# Minibinder mutations against Staphylococcus Asp3

Target, accessory Sec system protein Asp3 (possibly a single domain): MQTKYAMPILWRNTNKETYQHGSRIQFHSNGTYFENQLMPSGLQIHLWTMTTQFDQDGCTPNLPILKRGGHYRLIFEVEAHPVESVYFILTFYRKNDTKIKQLMMNHGPKDFEYPKEAYRYDIRMMNASCHRLTFKRMVLTEVQLNDDIQPTLACYDDMVKQVNHIIQRTRALQNANSF

Starting binder, 68 residues: MRFRLLRTVRLPIRDGNDGWRFDVEADAFDDEDEDGNPILVVHAMVDIYREGEDEPYQVIYLPFFFPR

Predicted structure:
Amino acid sequence: MQTKYAMPILWRNTNKETYQHGSRIQFHSNGTYFENQLMPSGLQIHLWTMTTQFDQDGCTPNLPILKRGGHYRLIFEVEAHPVESVYFILTFYRKNDTKIKQLMMNHGPKDFEYPKEAYRYDIRMMNASCHRLTFKRMVLTEVQLNDDIQPTLACYDDMVKQVNHIIQRTRALQNANSF
Amino acid sequence: MRFRLLRTVRLPIRDGNDGWRFDVEADAFDDEDEDGNPILVVHAMVDIYREGEDEPYQVIYLPFFFPR
């Protein structure tokens, strides 16, 4: 089985879906520490979402867009105390936002197919009596590809401009919070 | 229907000397928009490093959509 492209998924910010009540969260270059001894089991610690459009007021996108019908492997680099006290829920949605299915994963690696009818997905990290954890990354890898096409740089000219704009905005935000 | 993994293409980006380093890789594949029209999806992986570090501090994924 060949893998050609590894897509790391990091946790470097809180959002409205992050459980912050009574939580201690520390973002480090080598991982993210989360501690909460009073958080009820079955509640969501953090949500990663896929962005299908980027707006100028949006937060940093969290999840890569996937190929419908593609096959992927998800690897979790997370240490929880007690062991196995967190799990992950991967949810796929149709164009009209109805759920296609959910996959529950507690450690990896796990293989899955991105459904052909899916238009977006999210990943939730869930509490199962976790006292503390260190989240280094998740890694998403595409599996068993047989074809390559080299895109020309010229067809991406507008993309290069938008990427550079986002980089400048990201750099400004990182420098403002670098203490 | 087969999905394709295109080779990673390193995009020319502006880089600053402010203690941060950015690497951009892009991949592309065929897809359909909400109405079923064929499109090319290009997604960029933007790796953000603190200067002198070998592992990214942050990774950003950006989708772009082009008509075919």
């Amino acid at each position: 089985m060949q893998t050609k492209y590894a897509m790391p998924i990091l946790w470097r910010n809180t959002n409205k879906e992050t459980y912050q009540h009574g939580s201690r969260i520390q973002f480090h270059s080598n991982g993210t520490y989360f501690e909460n001894q009073l958080m009820p089991s079955g509640l969501q610690i953090h949500l990663w979402t896929m962005t299908t459009q980027f707006d100028q007021d949006g937060c940093t996108p969290n999840l890569p867009i996937l190929k419908r019908g593609g096959h992927y492997r998800l690897i979790f680099e997370v240490e929880a105390h007690p062991v196995e006290s967190v799990y992950f829920i991967l949810t796929f949605y149709r164009k009209n936002d109805t759920k296609i299915k959910q996959l529950m994963m507690n450690h990896g690696p796990k293989d899955f197919e991105y459904p052909k009818e899916a238009y977006r997905y999210d990943i939730r990290m869930m509490n199962a009596s976790c006292h503390r954890l260190t989240f280094k990354r998740m890694v998403l890898t595409e599996v068993q590809l047989n074809d390559d096409i080299q895109p020309t740089l010229a067809c991406y000219d507008d993309m290069v401009k938008q990427v550079n704009h986002i980089i400048q905005r990201t750099r400004a935000l990182q420098n403002a919070n670098s203490f | 229907m087969r999905f394709r993994l295109l080779r990673t293409v390193r995009l020319p980006i502006r880089d600053g000397n402010d203690g941060w380093r950015f690497d951009v890789e892009a991949d592309a594949f065929d897809d359909e928009d909400e109405d079923g029209n064929p499109i090319l999806v290009v997604h960029a992986m933007v790796d953000i490093y603190r200067e002198g570090e070998d592992e990214p501090y942050q990774v950003i994924y950006l989708p772009f959509f082009f008509p075919r």

The binder's four strands meet two main surfaces of the target: a helical face bearing M159, V163, I166 and I167, and a patch formed by Y5 to P8 and the loop around P64 and I65. All structures and outcomes here are computational predictions, with no experimental check. Each design mutates the parent sequence, meaning the best one so far, and is compared with it. Mutations always refer to the binder.

## 1. E32→Y and M45→F

With E32→Y and M45→F, the binder is far less likely to bind, by the model. In the parent sequence, E32 on strand 2 hydrogen-bonds through its backbone to target R68, and M45 on strand 3 rests against target Y5. The variant cannot be placed reliably, so contacts do not show which mutation is responsible. Both are dropped.

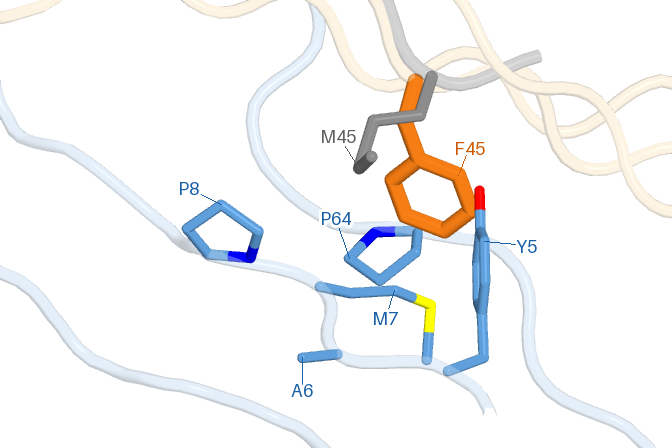
M45→F near target Y5, M7 and P8, with the variant laid onto the parent's pose (old side chain gray, new orange, target blue). Only one of the repeated predictions is pictured each time, with dashes for its possible hydrogen bonds; the description keeps to bonds found in a majority of the models.

## 2. H43→Q

H43→Q is predicted to bind far more tightly. Both side chains lie against target P64 and I65 from strand 3, but glutamine adds a hydrogen bond to the I65 backbone. Its flexible amide probably reaches a partner that the histidine ring cannot. This design becomes the parent sequence.

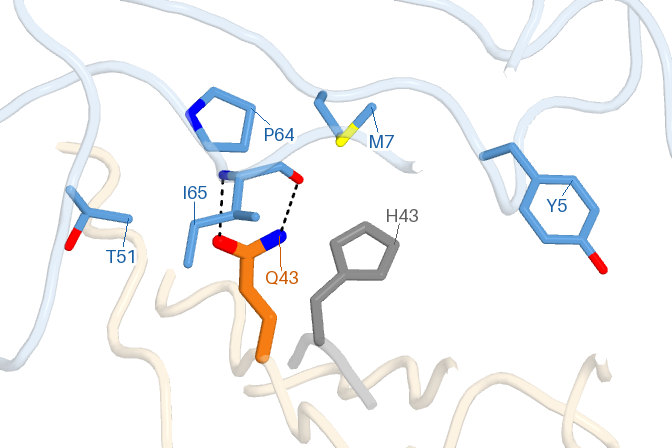
H43→Q beside target P64 and I65.

## 3. D18→P and E25→W

Together, D18→P and E25→W make binding more likely, by the model. Binder D18, in a loop, only grazes target N175, whereas the proline's backbone hydrogen-bonds to target Q174. On strand 2, E25 has no lasting partner, while tryptophan spreads its broad ring against target Q2, T3 and K4. The binder also shifts, bringing its M1 against target M7, L66 and K67. Neither mutation is tested alone, and both enter the parent sequence.

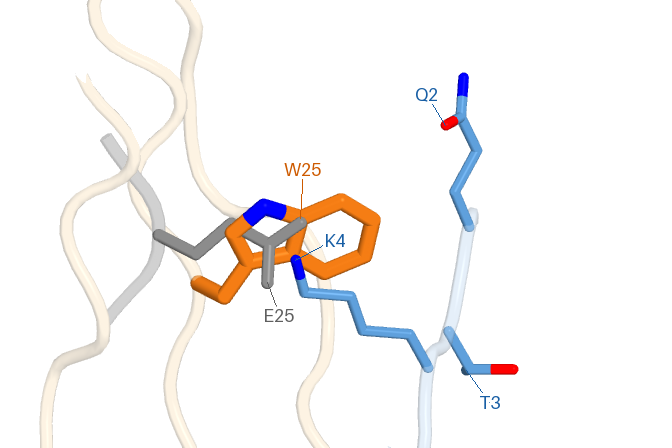
E25→W with target Q2, T3 and K4.

## 4. F22→Y

Predicted binding is about the same with F22→Y. Either ring on strand 2 sits against I167 and T170 of the target helix, and the added hydroxyl finds no new partner. The parent sequence keeps F22.

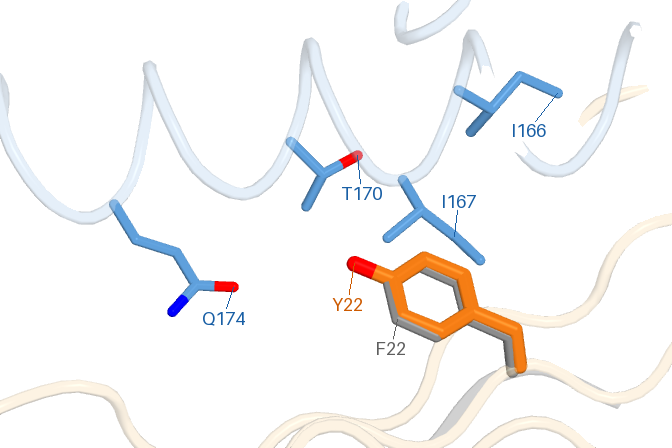
F22→Y near target I167 and T170.

## 5. A28→E and E55→R

A28→E with E55→R leaves predicted binding essentially unchanged. Position 28 on strand 2 trades target I149 and P151 for T152. Loop position 55 gives up its salt bridge to target R137 and touches target N30 instead. The salt bridge seems dispensable, although opposing effects could cancel. Neither mutation is kept.

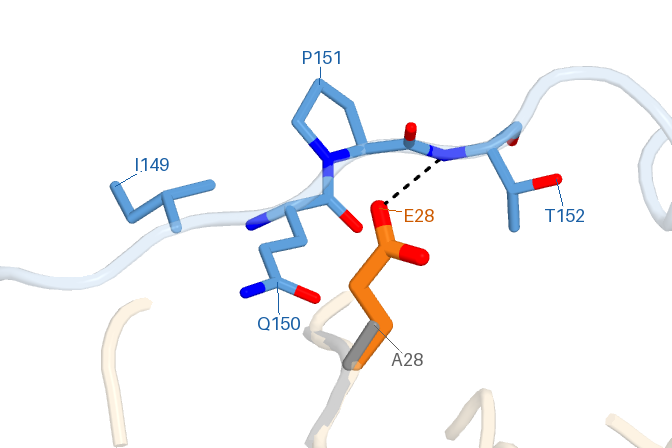
A28→E beside target I149, P151 and T152.

## 6. F3→R

F3→R is predicted to bind more weakly. This loop position keeps its backbone pairing with target K4 and its contact with target M7, and arginine adds hydrogen bonds to the target backbone at K4 and Y5. However, binder M1 loses target M7 and L66. A charged group may disturb this nonpolar cluster by more than the extra bonds repay. F3 stays.

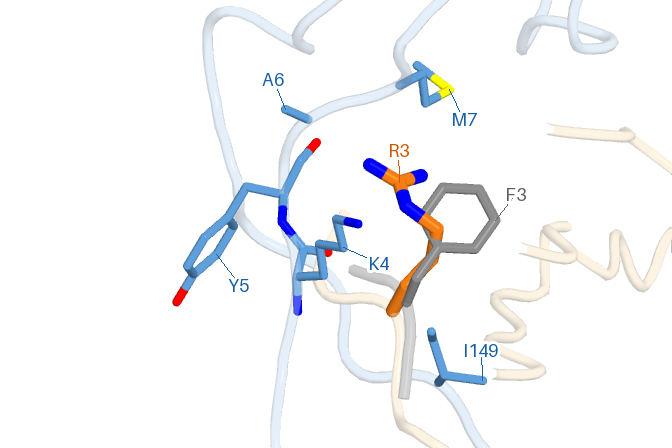
F3→R with target K4, Y5 and M7.

## 7. L11→Q and W25→Q

The model rates L11→Q plus W25→Q as less likely to bind. L11 on strand 1 leans on target I167 and R171, and binder W25 covers target Q2 to K4. Neither glutamine holds a lasting contact, the binder shifts, and its F3 loses the backbone pairing with target K4. Lost hydrophobic surface is a plausible cause, at either position or both. The parent sequence stands.

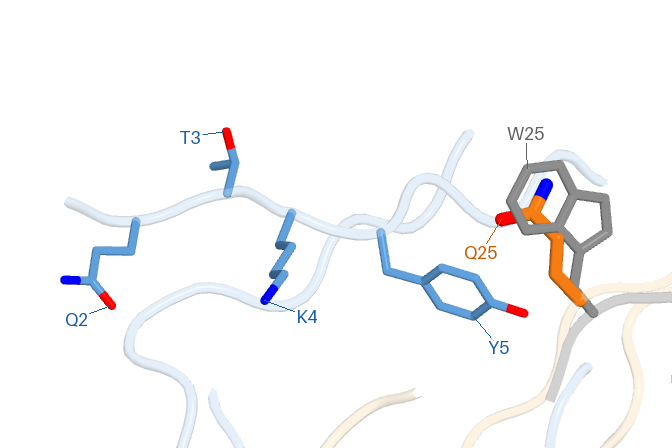
W25→Q near target Q2, T3, K4 and Y5.

## 8. P18→L

P18→L makes little difference to predicted binding. The loop's hydrogen bond to target Q174 comes from the binder backbone and survives the swap, suggesting that the proline ring itself is not required. P18 is retained.

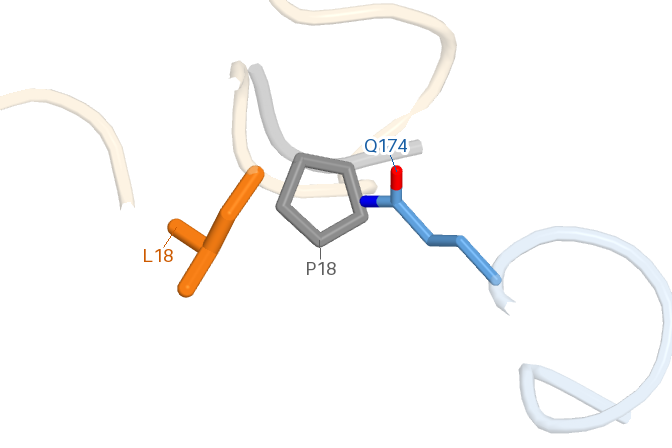
P18→L beside target Q174.

## 9. Q43→W and Q58→F

Weaker binding is predicted for Q43→W with Q58→F. Tryptophan still touches target P64 and I65 and also reaches M7, but the hydrogen bond to the I65 backbone disappears. On strand 4, phenylalanine keeps target R12 and loses target P61. The missing bond fits the reading of design 2, though Q58→F may share the cost. Both are discarded.

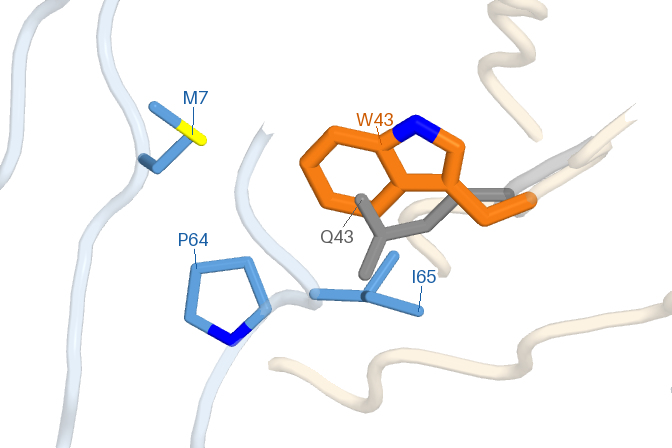
Q43→W with target M7, P64 and I65.

## 10. R4→K and D35→N

With R4→K and D35→N, the design is about as likely to bind, by the model. Lysine on strand 1 keeps target M1, exchanges target Q150 for T3 and forms a salt bridge with target D148. Loop position 35 only brushes target K95 either way. The new ion pair brings no evident benefit, and the parent sequence is unchanged.

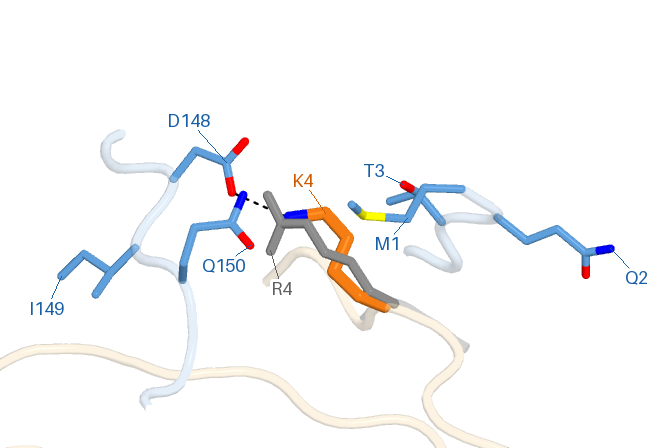
R4→K near target M1, T3, D148 and Q150.

## 11. R4→Q

R4→Q is predicted to bind about as tightly as the parent sequence. Glutamine meets target M1 and Q150 just as arginine does, so a positive charge appears unnecessary here. R4 stays.

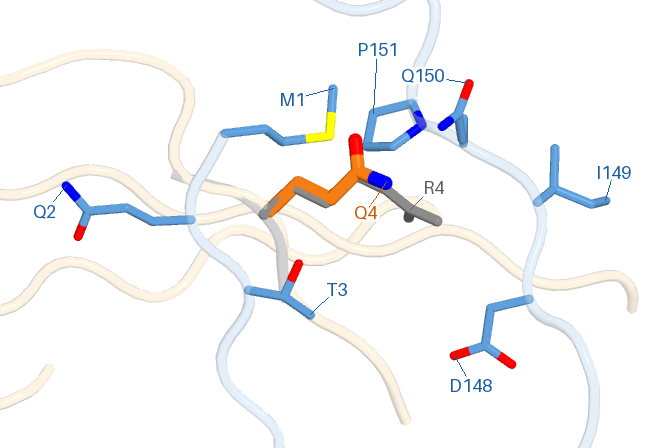
R4→Q near target M1 and Q150.

## 12. F3→D and N17→S

F3→D and N17→S leave the binder far less likely to bind, by the model. Aspartate loses both the backbone pairing with target K4 and the contact with target M7, and binder M1 again leaves target M7 and L66. Loop residue N17 only skims target Q174 and N175, and serine holds neither. Position 3 is the likelier cause, since charge also fares poorly there in design 6, but the pair is not separated. Neither is carried forward.

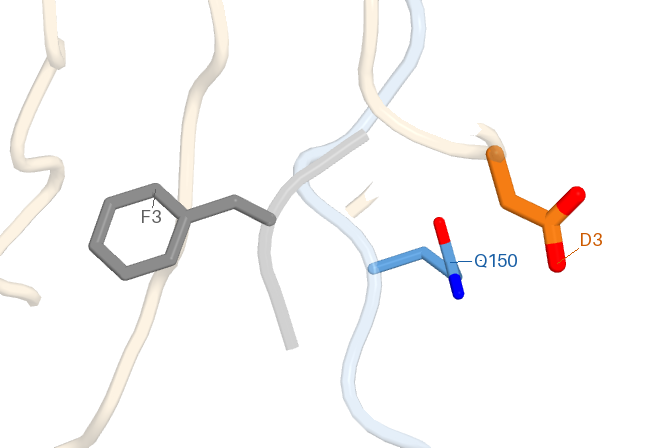
F3→D with target Q150, the old binder laid onto the new pose.

## 13. D33→S and E34→G

Predicted binding holds level with D33→S and E34→G. Position 33 on strand 2 goes from no regular partner to a faint touch on target R68. In the adjoining loop, glycine removes the salt bridge to target K95 and the contact with target Y119. These may contribute little, or be offset by new hydrogen bonds from binder P12 and N17 to target Q174. The parent sequence stands.

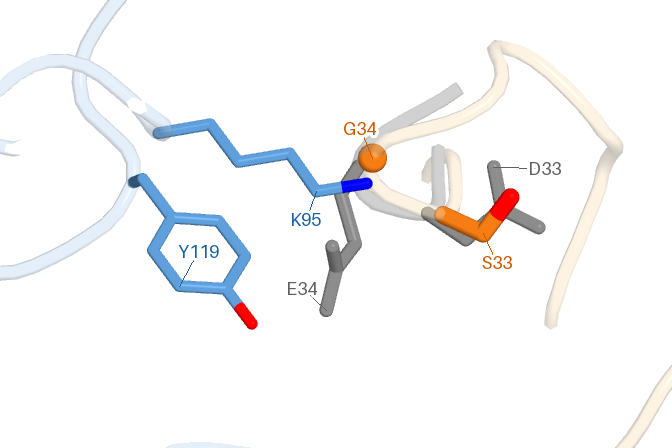
E34→G and D33→S near target K95 and Y119.

## 14. W25→E and Y61→F

The pair W25→E and Y61→F is predicted to bind more weakly. Glutamate gives up target Q2, T3 and K4 for Y5. On strand 4, removing the tyrosine hydroxyl eliminates a hydrogen bond to the target P8 backbone, and the ring keeps target M7 and P64 but loses P8, N62 and L63. The binder shifts, and its M1 leaves target M7, L66 and K67. Either mutation could account for the decline, and both are dropped.

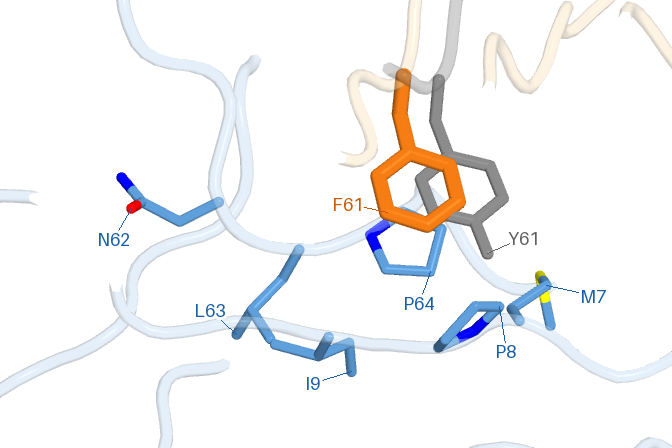
Y61→F among target M7, P8, N62, L63 and P64.

## 15. V46→S

V46→S has no clear effect on predicted binding. Valine on strand 3 scarcely reaches target V163 and I166, and serine just grazes I166, so there is probably little packing to lose. V46 is kept.

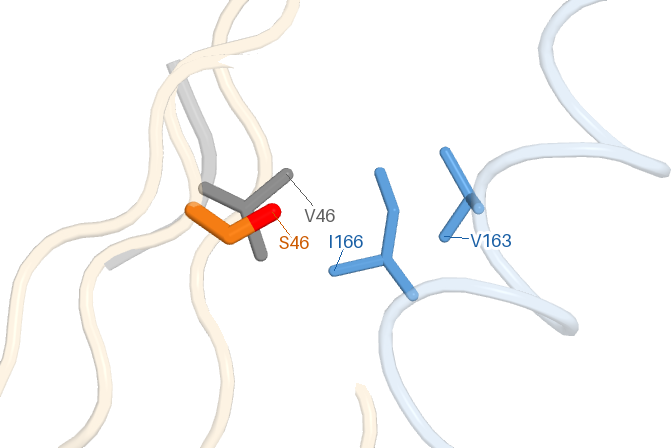
V46→S beside target V163 and I166.

## What Asp3 wants from a binder

The best sequence is design 3, which carries D18→P, E25→W and H43→Q and is predicted to bind far more tightly than the start.

Final binder: MRFRLLRTVRLPIRDGNPGWRFDVWADAFDDEDEDGNPILVVQAMVDIYREGEDEPYQVIYLPFFFPR

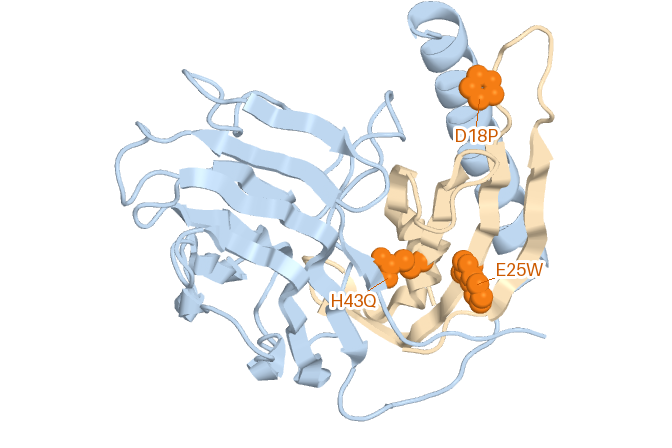
The whole final complex, with the target pale blue, the binder pale orange and the side chains from D18→P, E25→W and H43→Q as orange spheres.

The predictions favor nonpolar packing combined with hydrogen bonds to the target backbone. The clearest preferences are glutamine at binder position 43, bonding to target I65, and phenylalanine at position 3, against target M7. Paired mutations also suggest a large aromatic at 25 for target Q2 to K4, tyrosine at 61 for target P8, and a hydrophobic residue at 11 for target I167. Binder W20, F22, V24, L62 and F64 cover the target's helical face, though of these only position 22 is varied, and it accepts tyrosine.

Binder positions 4, 28, 33 to 35, 46 and 55 tolerate the substitutions tried, and 18 takes proline or leucine. Designs that add or remove a salt bridge at 4, 34 or 55 show no clear change. The predictions argue against charge at position 3 and, less certainly, against smaller polar residues at 11 or 25, a bulky ring at 43 and loss of the hydroxyl at 61. They also disfavor combining E32→Y with M45→F.